Interviewer: The target is a protein adenylyltransferase, or possibly one domain of it: MNKESAELNRIKPKIVRILKKYGVKKAGIFGSYARGEQKKRSDIDILAQIPKSVNLYDFIGIKQDLEEALGKKVDLVEYGYIRLELKNRILREEVKII

The starting binder is a nanobody, numbered sequentially along its chain: QVQLVETGGGSVQAGDSLTLSCAASERNAILYSMGWYRQVPGKEREPVAALNARYGITNYADSVEGRFTISRDNAKNTMYLRMSSLKPEDTAVYYCAALYVLPPASTEVYWGQGTQVTVSS

Backbone model:
Amino acid sequence: MNKESAELNRIKPKIVRILKKYGVKKAGIFGSYARGEQKKRSDIDILAQIPKSVNLYDFIGIKQDLEEALGKKVDLVEYGYIRLELKNRILREEVKII
Amino acid sequence: QVQLVETGGGSVQAGDSLTLSCAASERNAILYSMGWYRQVPGKEREPVAALNARYGITNYADSVEGRFTISRDNAKNTMYLRMSSLKPEDTAVYYCAALYVLPPASTEVYWGQGTQVTVSS
């Protein structure tokens, strides 16, 4: 069995539930979890379209909720803030979840 | 790396005003949002005020709305918290916080070391 697919499928529902609570309507996973190269200590890299109404406190709250639910460090990045030179690579590997 | 340095704390009387400053050093990073938290010993940090850098949207805790004003001087890369009509309940350590997007594609929260504000009756 492909362990990458099982782990990704296990974490996706938790991520989706939390992101929708904050009004996120578009999101994906990138990085090692998307490539199936994650290790036990790997961060979980998440792209999200963050609502304009989300302030600093909301953003910190999203990261905290995600990290608490997943037991891992989460790197949360808005689509509009991907550096241009990395955009094609990151979007190509992205696994859309919302 | 981004470093945040708060200044402007001190001891004042109830009803007085005080302005806190948060100067940021930044290198190859894009500011996303910034704000102020405060903490009373034995309690959790609580939000005070926030500023979205992209849209200029401000938010305030109910307990400070109408009395506190957050602002930013882009030229000096400095954020301010103007506190007026101070109450003893505003006594706390005030922390500035900022959310920066770093290369290649990570978003990180930075905290200042804190500055004490004490409001006497």

Designer: Every structure and outcome here is a computed prediction, and nothing is measured in an assay.

Interviewer: The first candidate changes the binder's L to V at position 99 and A to G at position 105, both in CDR3. What happens?

Designer: Predicted binding is improved, and this becomes the baseline. V99 keeps the target's F59 but lets go of its L56. G105 only grazes the target, as alanine did, while the neighboring P104, S106 and T107 gain hydrogen bonds to the target's R83, D75 and K63. Smaller side chains may let the loop settle closer, though neither change can be credited alone.

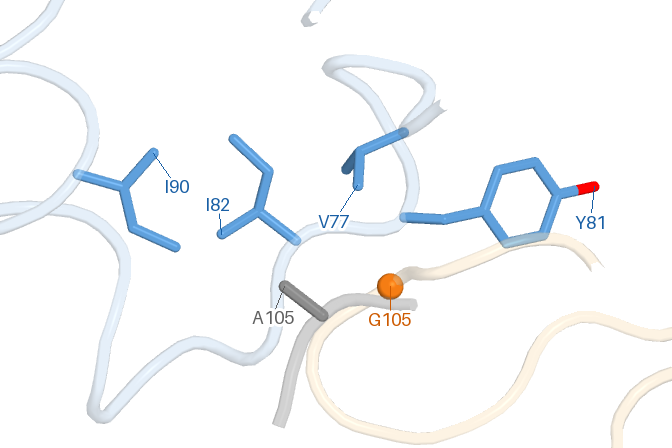
A to G at position 105 near target V77, Y81, I82 and I90, with the old side chain gray, the new orange and target residues blue. The close-ups each come from a single predicted structure, whose polar contacts are dashed; some don't hold up in repeat predictions, and the text doesn't count them.

Interviewer: What about Y to R at position 32, in CDR1, with V to I at position 101, in CDR3?

Designer: Predicted binding is essentially unchanged, so the baseline stays. R32 turns tyrosine's hydrogen bond with the target's E78 into a salt bridge, but gives up contact with its Y81. I101 rests against Y81 just as valine did. Gains and losses may cancel.

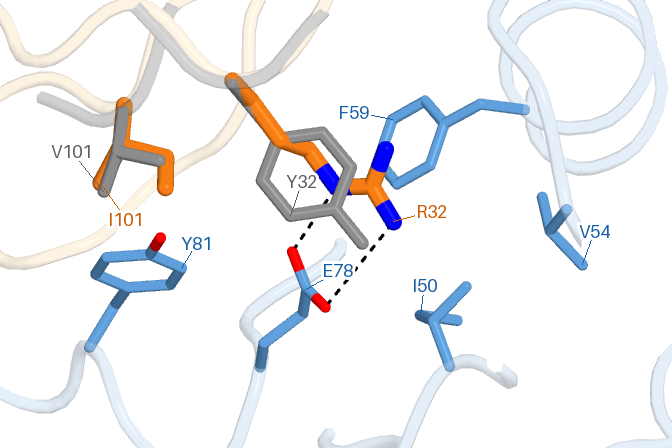
Y to R at position 32 and V to I at position 101, with target F59, E78 and Y81.

Interviewer: And P to G at position 104, in CDR3?

Designer: Predicted affinity is higher, making this the new baseline. The position itself loses a backbone hydrogen bond to the target's R83 and most of its contact with L86. However, the binder's N28 and V101 gain hydrogen bonds to R83. Replacing rigid proline probably lets the loop rearrange around that arginine.

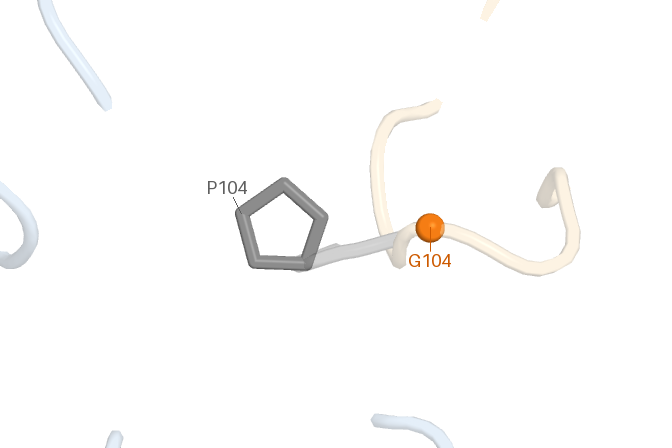
P to G at position 104, with the old binder laid onto the new pose.

Interviewer: How does R to Y at position 54, in CDR2, fare with V to L at position 99?

Designer: It is much less likely to bind, by the model. R54 forms a salt bridge with the target's E78, which neutral tyrosine cannot replace, although it keeps the contacts with Y81. L99 meets the target's F59 as valine does. The lost charge is a plausible cause, but the changes come together.

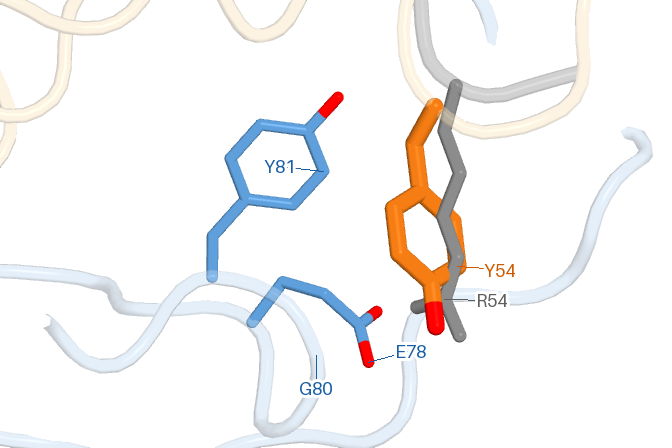
R to Y at position 54, with target E78, G80 and Y81.

Interviewer: Suppose V to L at position 99 comes with M to F at position 34, in CDR1?

Designer: Predicted binding is reduced. F34, like methionine, only brushes the target's L56. L99 regains L56, but the binder's V109 loses the target's K63. That loss accompanies both candidates restoring leucine, hinting that the longer side chain shifts CDR3.

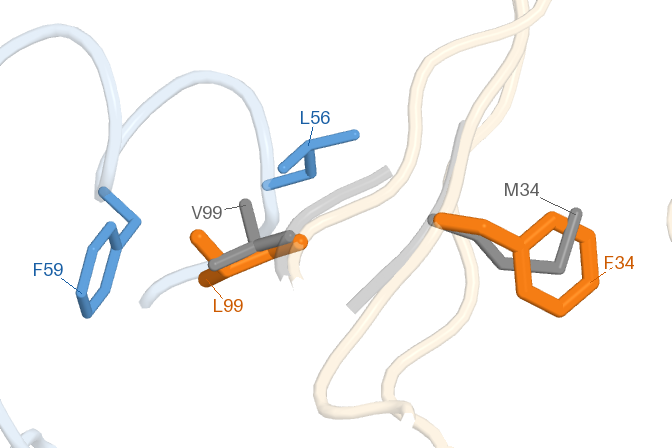
V to L at position 99 and M to F at position 34, with target L56 and F59.

Interviewer: What does N to G at position 59, in the binder's CDR2, do?

Designer: Predicted affinity is lower. Asparagine lies against the target's N55, whereas glycine makes no lasting contact. The cost could come from that missing contact or from a looser backbone.

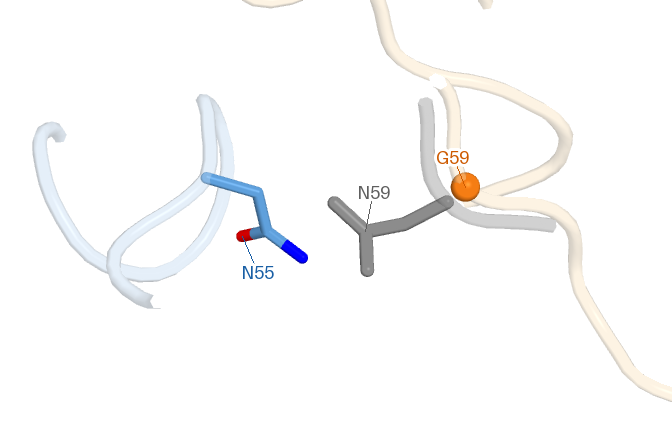
N to G at position 59, with target N55.

Interviewer: Next is Y to S at position 32 with G to P at position 35, both in CDR1.

Designer: Predicted binding is greatly reduced, and the model finds no reliable placement for the binder. Serine is too small to span the target's F59, E78 and Y81 as tyrosine does. Proline may also distort the backbone where G35 sits near the target's L56. Either could be responsible.

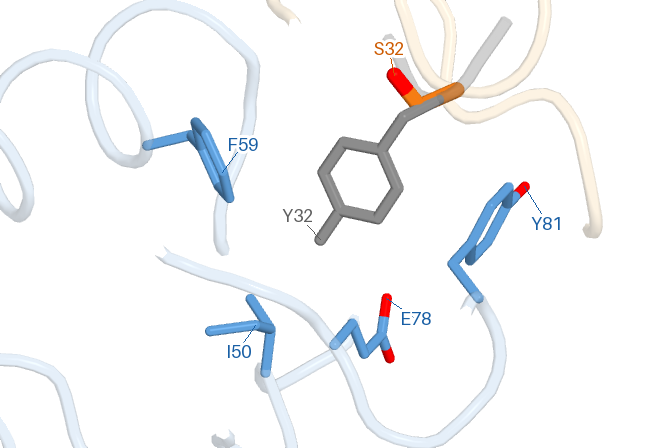
Y to S at position 32 laid onto the earlier pose, with target F59, E78 and Y81.

Interviewer: What about A to V at position 50, in CDR2?

Designer: Predicted affinity is far lower. Alanine lightly touches the target's N55 and L56. Valine presses against L56, while the binder's N59 and V109 lose their contacts with the target's N55 and K63. I infer that there is little room here and the branched side chain displaces the binder.

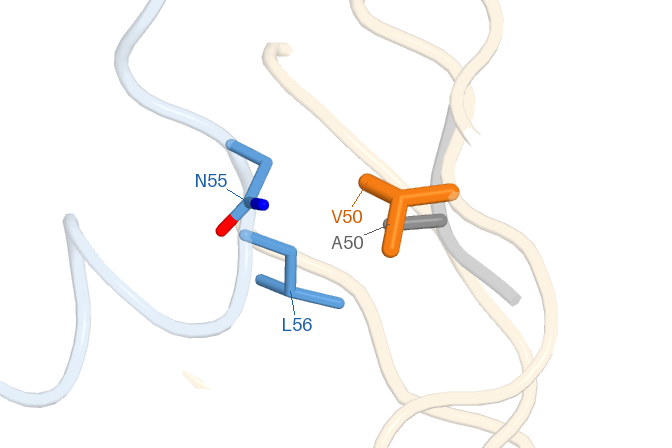
A to V at position 50, with target N55 and L56.

Interviewer: And L to V at position 31 with S to T at position 33, both in CDR1?

Designer: The binder is less likely to bind, by the model. The local contacts look similar, with position 31 skimming the target's Y81 and position 33 against its L56. Elsewhere, the binder's N28 and V101 lose their hydrogen bonds to the target's R83. Branching next to the backbone may reshape CDR1.

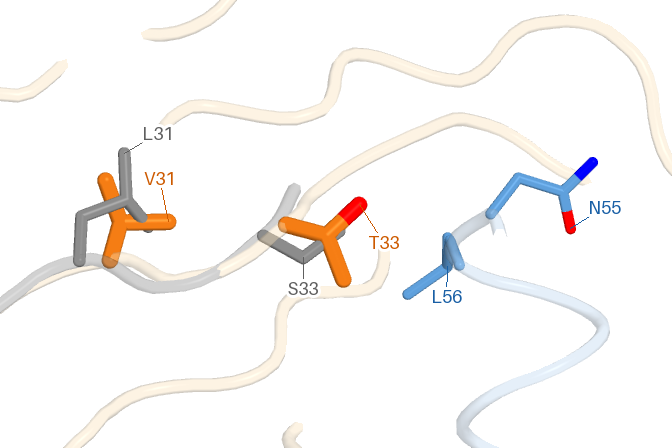
S to T at position 33 and L to V at position 31, with target N55 and L56.

Interviewer: How about M to G at position 34 with S to R at position 106, in CDR3?

Designer: Predicted binding is improved, and both changes enter the baseline. Serine hardly reaches the target's D75, but arginine lies along it and forms salt bridges with D43 and D45. A long, positive side chain suits that acidic cluster. G34 makes little contact itself, although the nearby S33 and W36 gain hydrogen bonds to the target's L56 and Y57. Either change may contribute, even as the binder's N59 and E108 lose contacts.

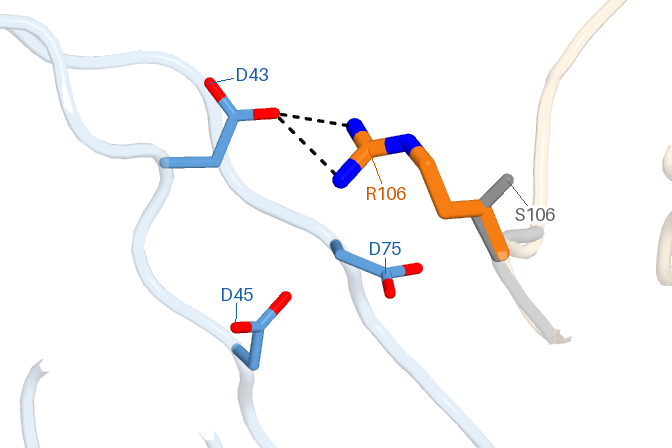
S to R at position 106, with target D43, D45 and D75.

Interviewer: What follows from L to V at position 31 with R to K at position 54?

Designer: Predicted affinity is much lower. K54 makes a salt bridge with the target's E78 but lacks arginine's hydrogen bond with Y81, and V31 drifts out of contact. The binder's N28, I30 and V101 all lose interactions with the target's R83. Both candidates with V31 weaken that region, so lysine may not be the only cause.

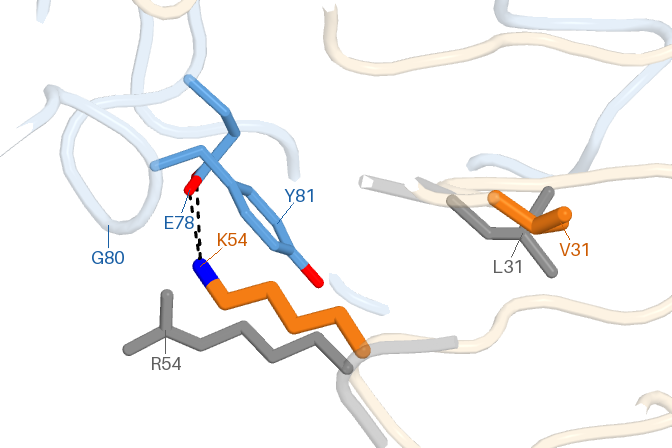
R to K at position 54 and L to V at position 31, with target E78, G80 and Y81.

Interviewer: And L to P at position 102, in CDR3?

Designer: Predicted binding is sharply reduced. The backbone of L102 forms a hydrogen bond with the target's R83, while proline holds no stable contact. The binder's T107 also comes away from the target's F59. Proline's ring probably forces the loop into a less suitable shape.

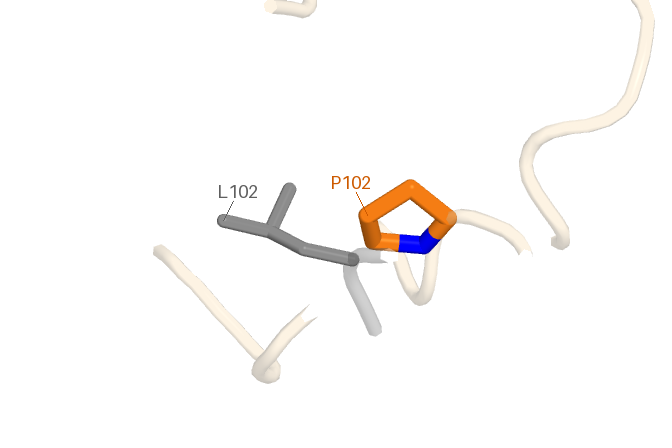
Close-up of L to P at position 102.

Interviewer: What about S to P at position 33 with T to D at position 107, in CDR3?

Designer: The model finds this much less likely to bind and cannot place it with confidence. Proline removes the serine that hydrogen bonds to the backbone of the target's L56. T107 sits against the target's F59 and bonds to D75, so aspartate would put a negative charge beside a hydrophobic ring and another acid. Both changes could hurt.

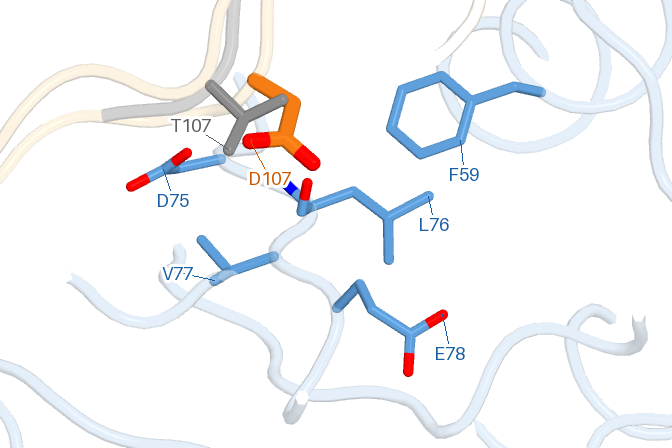
T to D at position 107 laid onto the earlier pose, with target F59, D75, L76 and E78.

Interviewer: Now take Y to L at position 55, in CDR2, with G to L at position 105.

Designer: Predicted affinity is far lower. L55 keeps tyrosine's contact with the target's K52, and L105 reaches a hydrophobic patch formed by the target's F30, I82, L86 and I90. Yet the binder's I30 and V101 lose interactions with R83, and its S33 loses the bond to L56. Filling that patch may push the loop out of position.

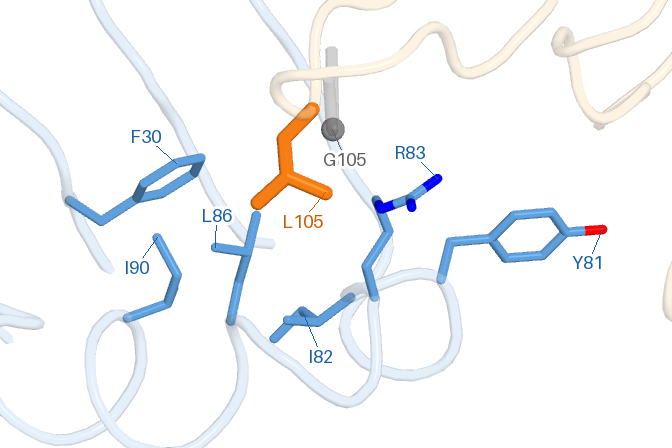
G to L at position 105, with target F30, I82, R83, L86 and I90.

Interviewer: What does G to E at position 105 do alone?

Designer: Predicted binding is strongly reduced. Glutamate only grazes the target's R83, without a salt bridge, and the binder's T107 loses the target's F59. The loop may need glycine's small size or flexibility, and the nearby acidic and hydrophobic surfaces offer a negative charge little help.

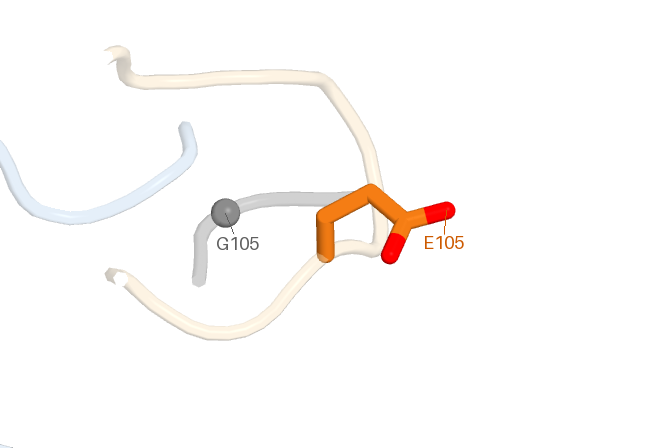
G to E at position 105, with the old binder laid onto the new pose.

Interviewer: And G to D at position 34 with R to T at position 106?

Designer: Predicted affinity is much lower. Threonine still touches the target's D75 but forfeits the salt bridges to D43 and D45. D34 brings a charge near the target's hydrophobic L56, and the binder's S33 loses its hydrogen bond there. Either loss could matter.

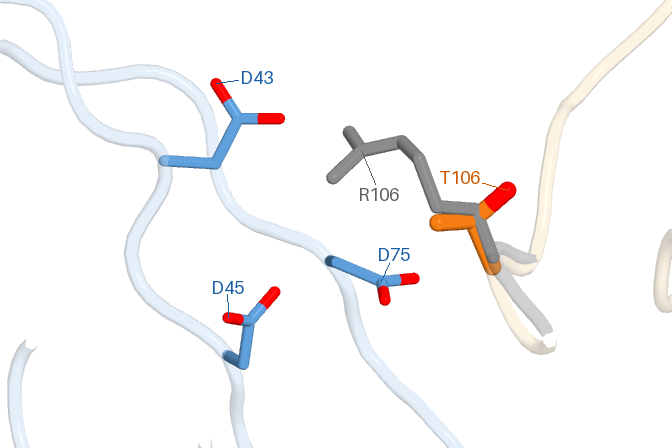
R to T at position 106, with target D43, D45 and D75.

Interviewer: How does Y to K at position 32 fare with G to N at position 105?

Designer: It is far less likely to bind, by the model. K32 keeps tyrosine's target partners and forms a salt bridge with E78. N105 contacts the target's I82, L86 and I90 and bonds to the backbone of R83. Meanwhile, the binder's S33 loses its bond to L56, and V101 no longer lies against R83. Again, a side chain at position 105 may disturb the fit.

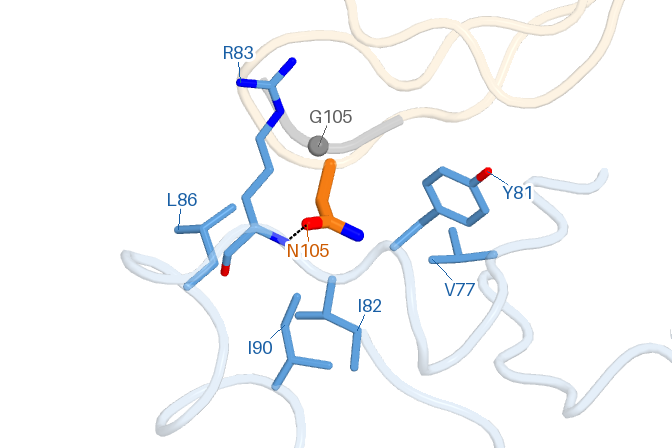
G to N at position 105, with target I82, R83, L86 and I90.

Interviewer: What about A to Y at position 97, in CDR3, with G to L at position 105?

Designer: Predicted binding is greatly reduced, with no dependable arrangement of the complex. A97 only brushes the target's L56, and a large ring may not fit there. With no new contacts to inspect, that effect cannot be separated from the loss of G105.

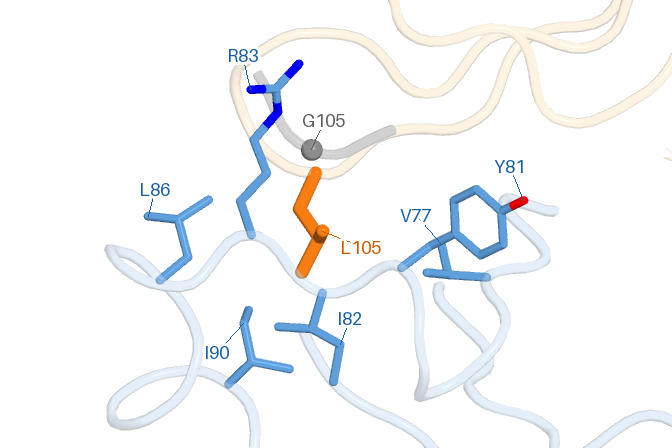
G to L at position 105, with target Y81, I82, R83, L86 and I90.

Interviewer: And S to F at position 33?

Designer: Predicted binding is about the same, so the baseline stays. Phenylalanine gives up serine's hydrogen bond but spreads across the target's V54, N55, L56 and F59. The binder's N28 and I30 lose their hold on the target's R83, which may offset the broader contact.

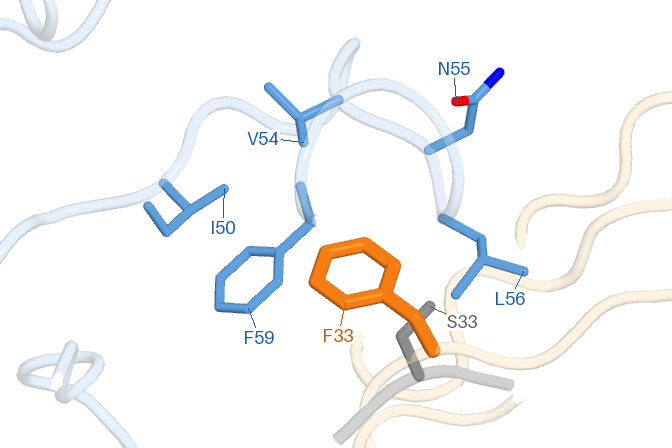
S to F at position 33, with target V54, N55, L56 and F59.

Interviewer: Which design comes out best overall?

Designer: The baseline carrying G34, V99, G104, G105 and R106. Its predicted affinity is far higher than the starting binder's, and its interface is modelled with confidence: QVQLVETGGGSVQAGDSLTLSCAASERNAILYSGGWYRQVPGKEREPVAALNARYGITNYADSVEGRFTISRDNAKNTMYLRMSSLKPEDTAVYYCAAVYVLPGGRTEVYWGQGTQVTVSS

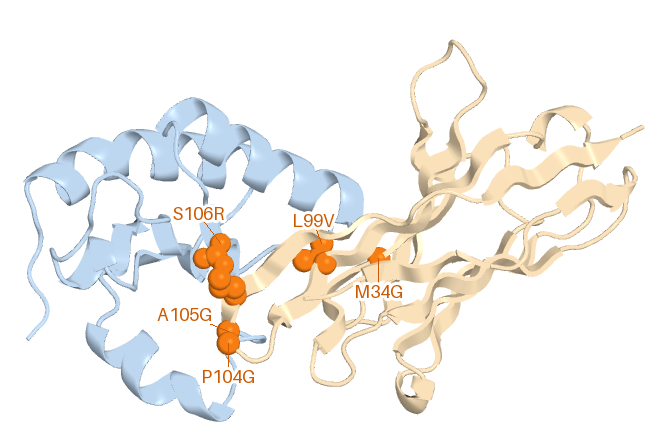
The final complex, with the target pale blue, the binder pale orange and side chains that differ from the start as orange spheres.

Interviewer: What does this target want from a binder?

Designer: The predictions favor close packing around the target's L56, Y57 and F59. The binder's framework residues 36, 37 and 47 to 49 hold Y57, while V99 and T107 meet F59. Nearby, they favor a small alanine at position 50 and keeping asparagine at 59, though position 33 accepts either serine or phenylalanine.

Around the target's E78 and Y81, they favor arginine at binder position 54 and a large side chain at 32, either tyrosine or possibly arginine. The target's R83 is held by hydrogen bonds involving N28, V101 and L102. The acidic D43, D45 and D75 appear to suit a long, positive residue at 106, with flexible glycines just before it at 104 and 105.

The predictions argue against proline at 102 or 104, extra bulk at 50, and replacing G105. They also suggest caution with acidic residues at 34 and 107. A new contact seems to be worth little when it pulls the binder away from those it already makes.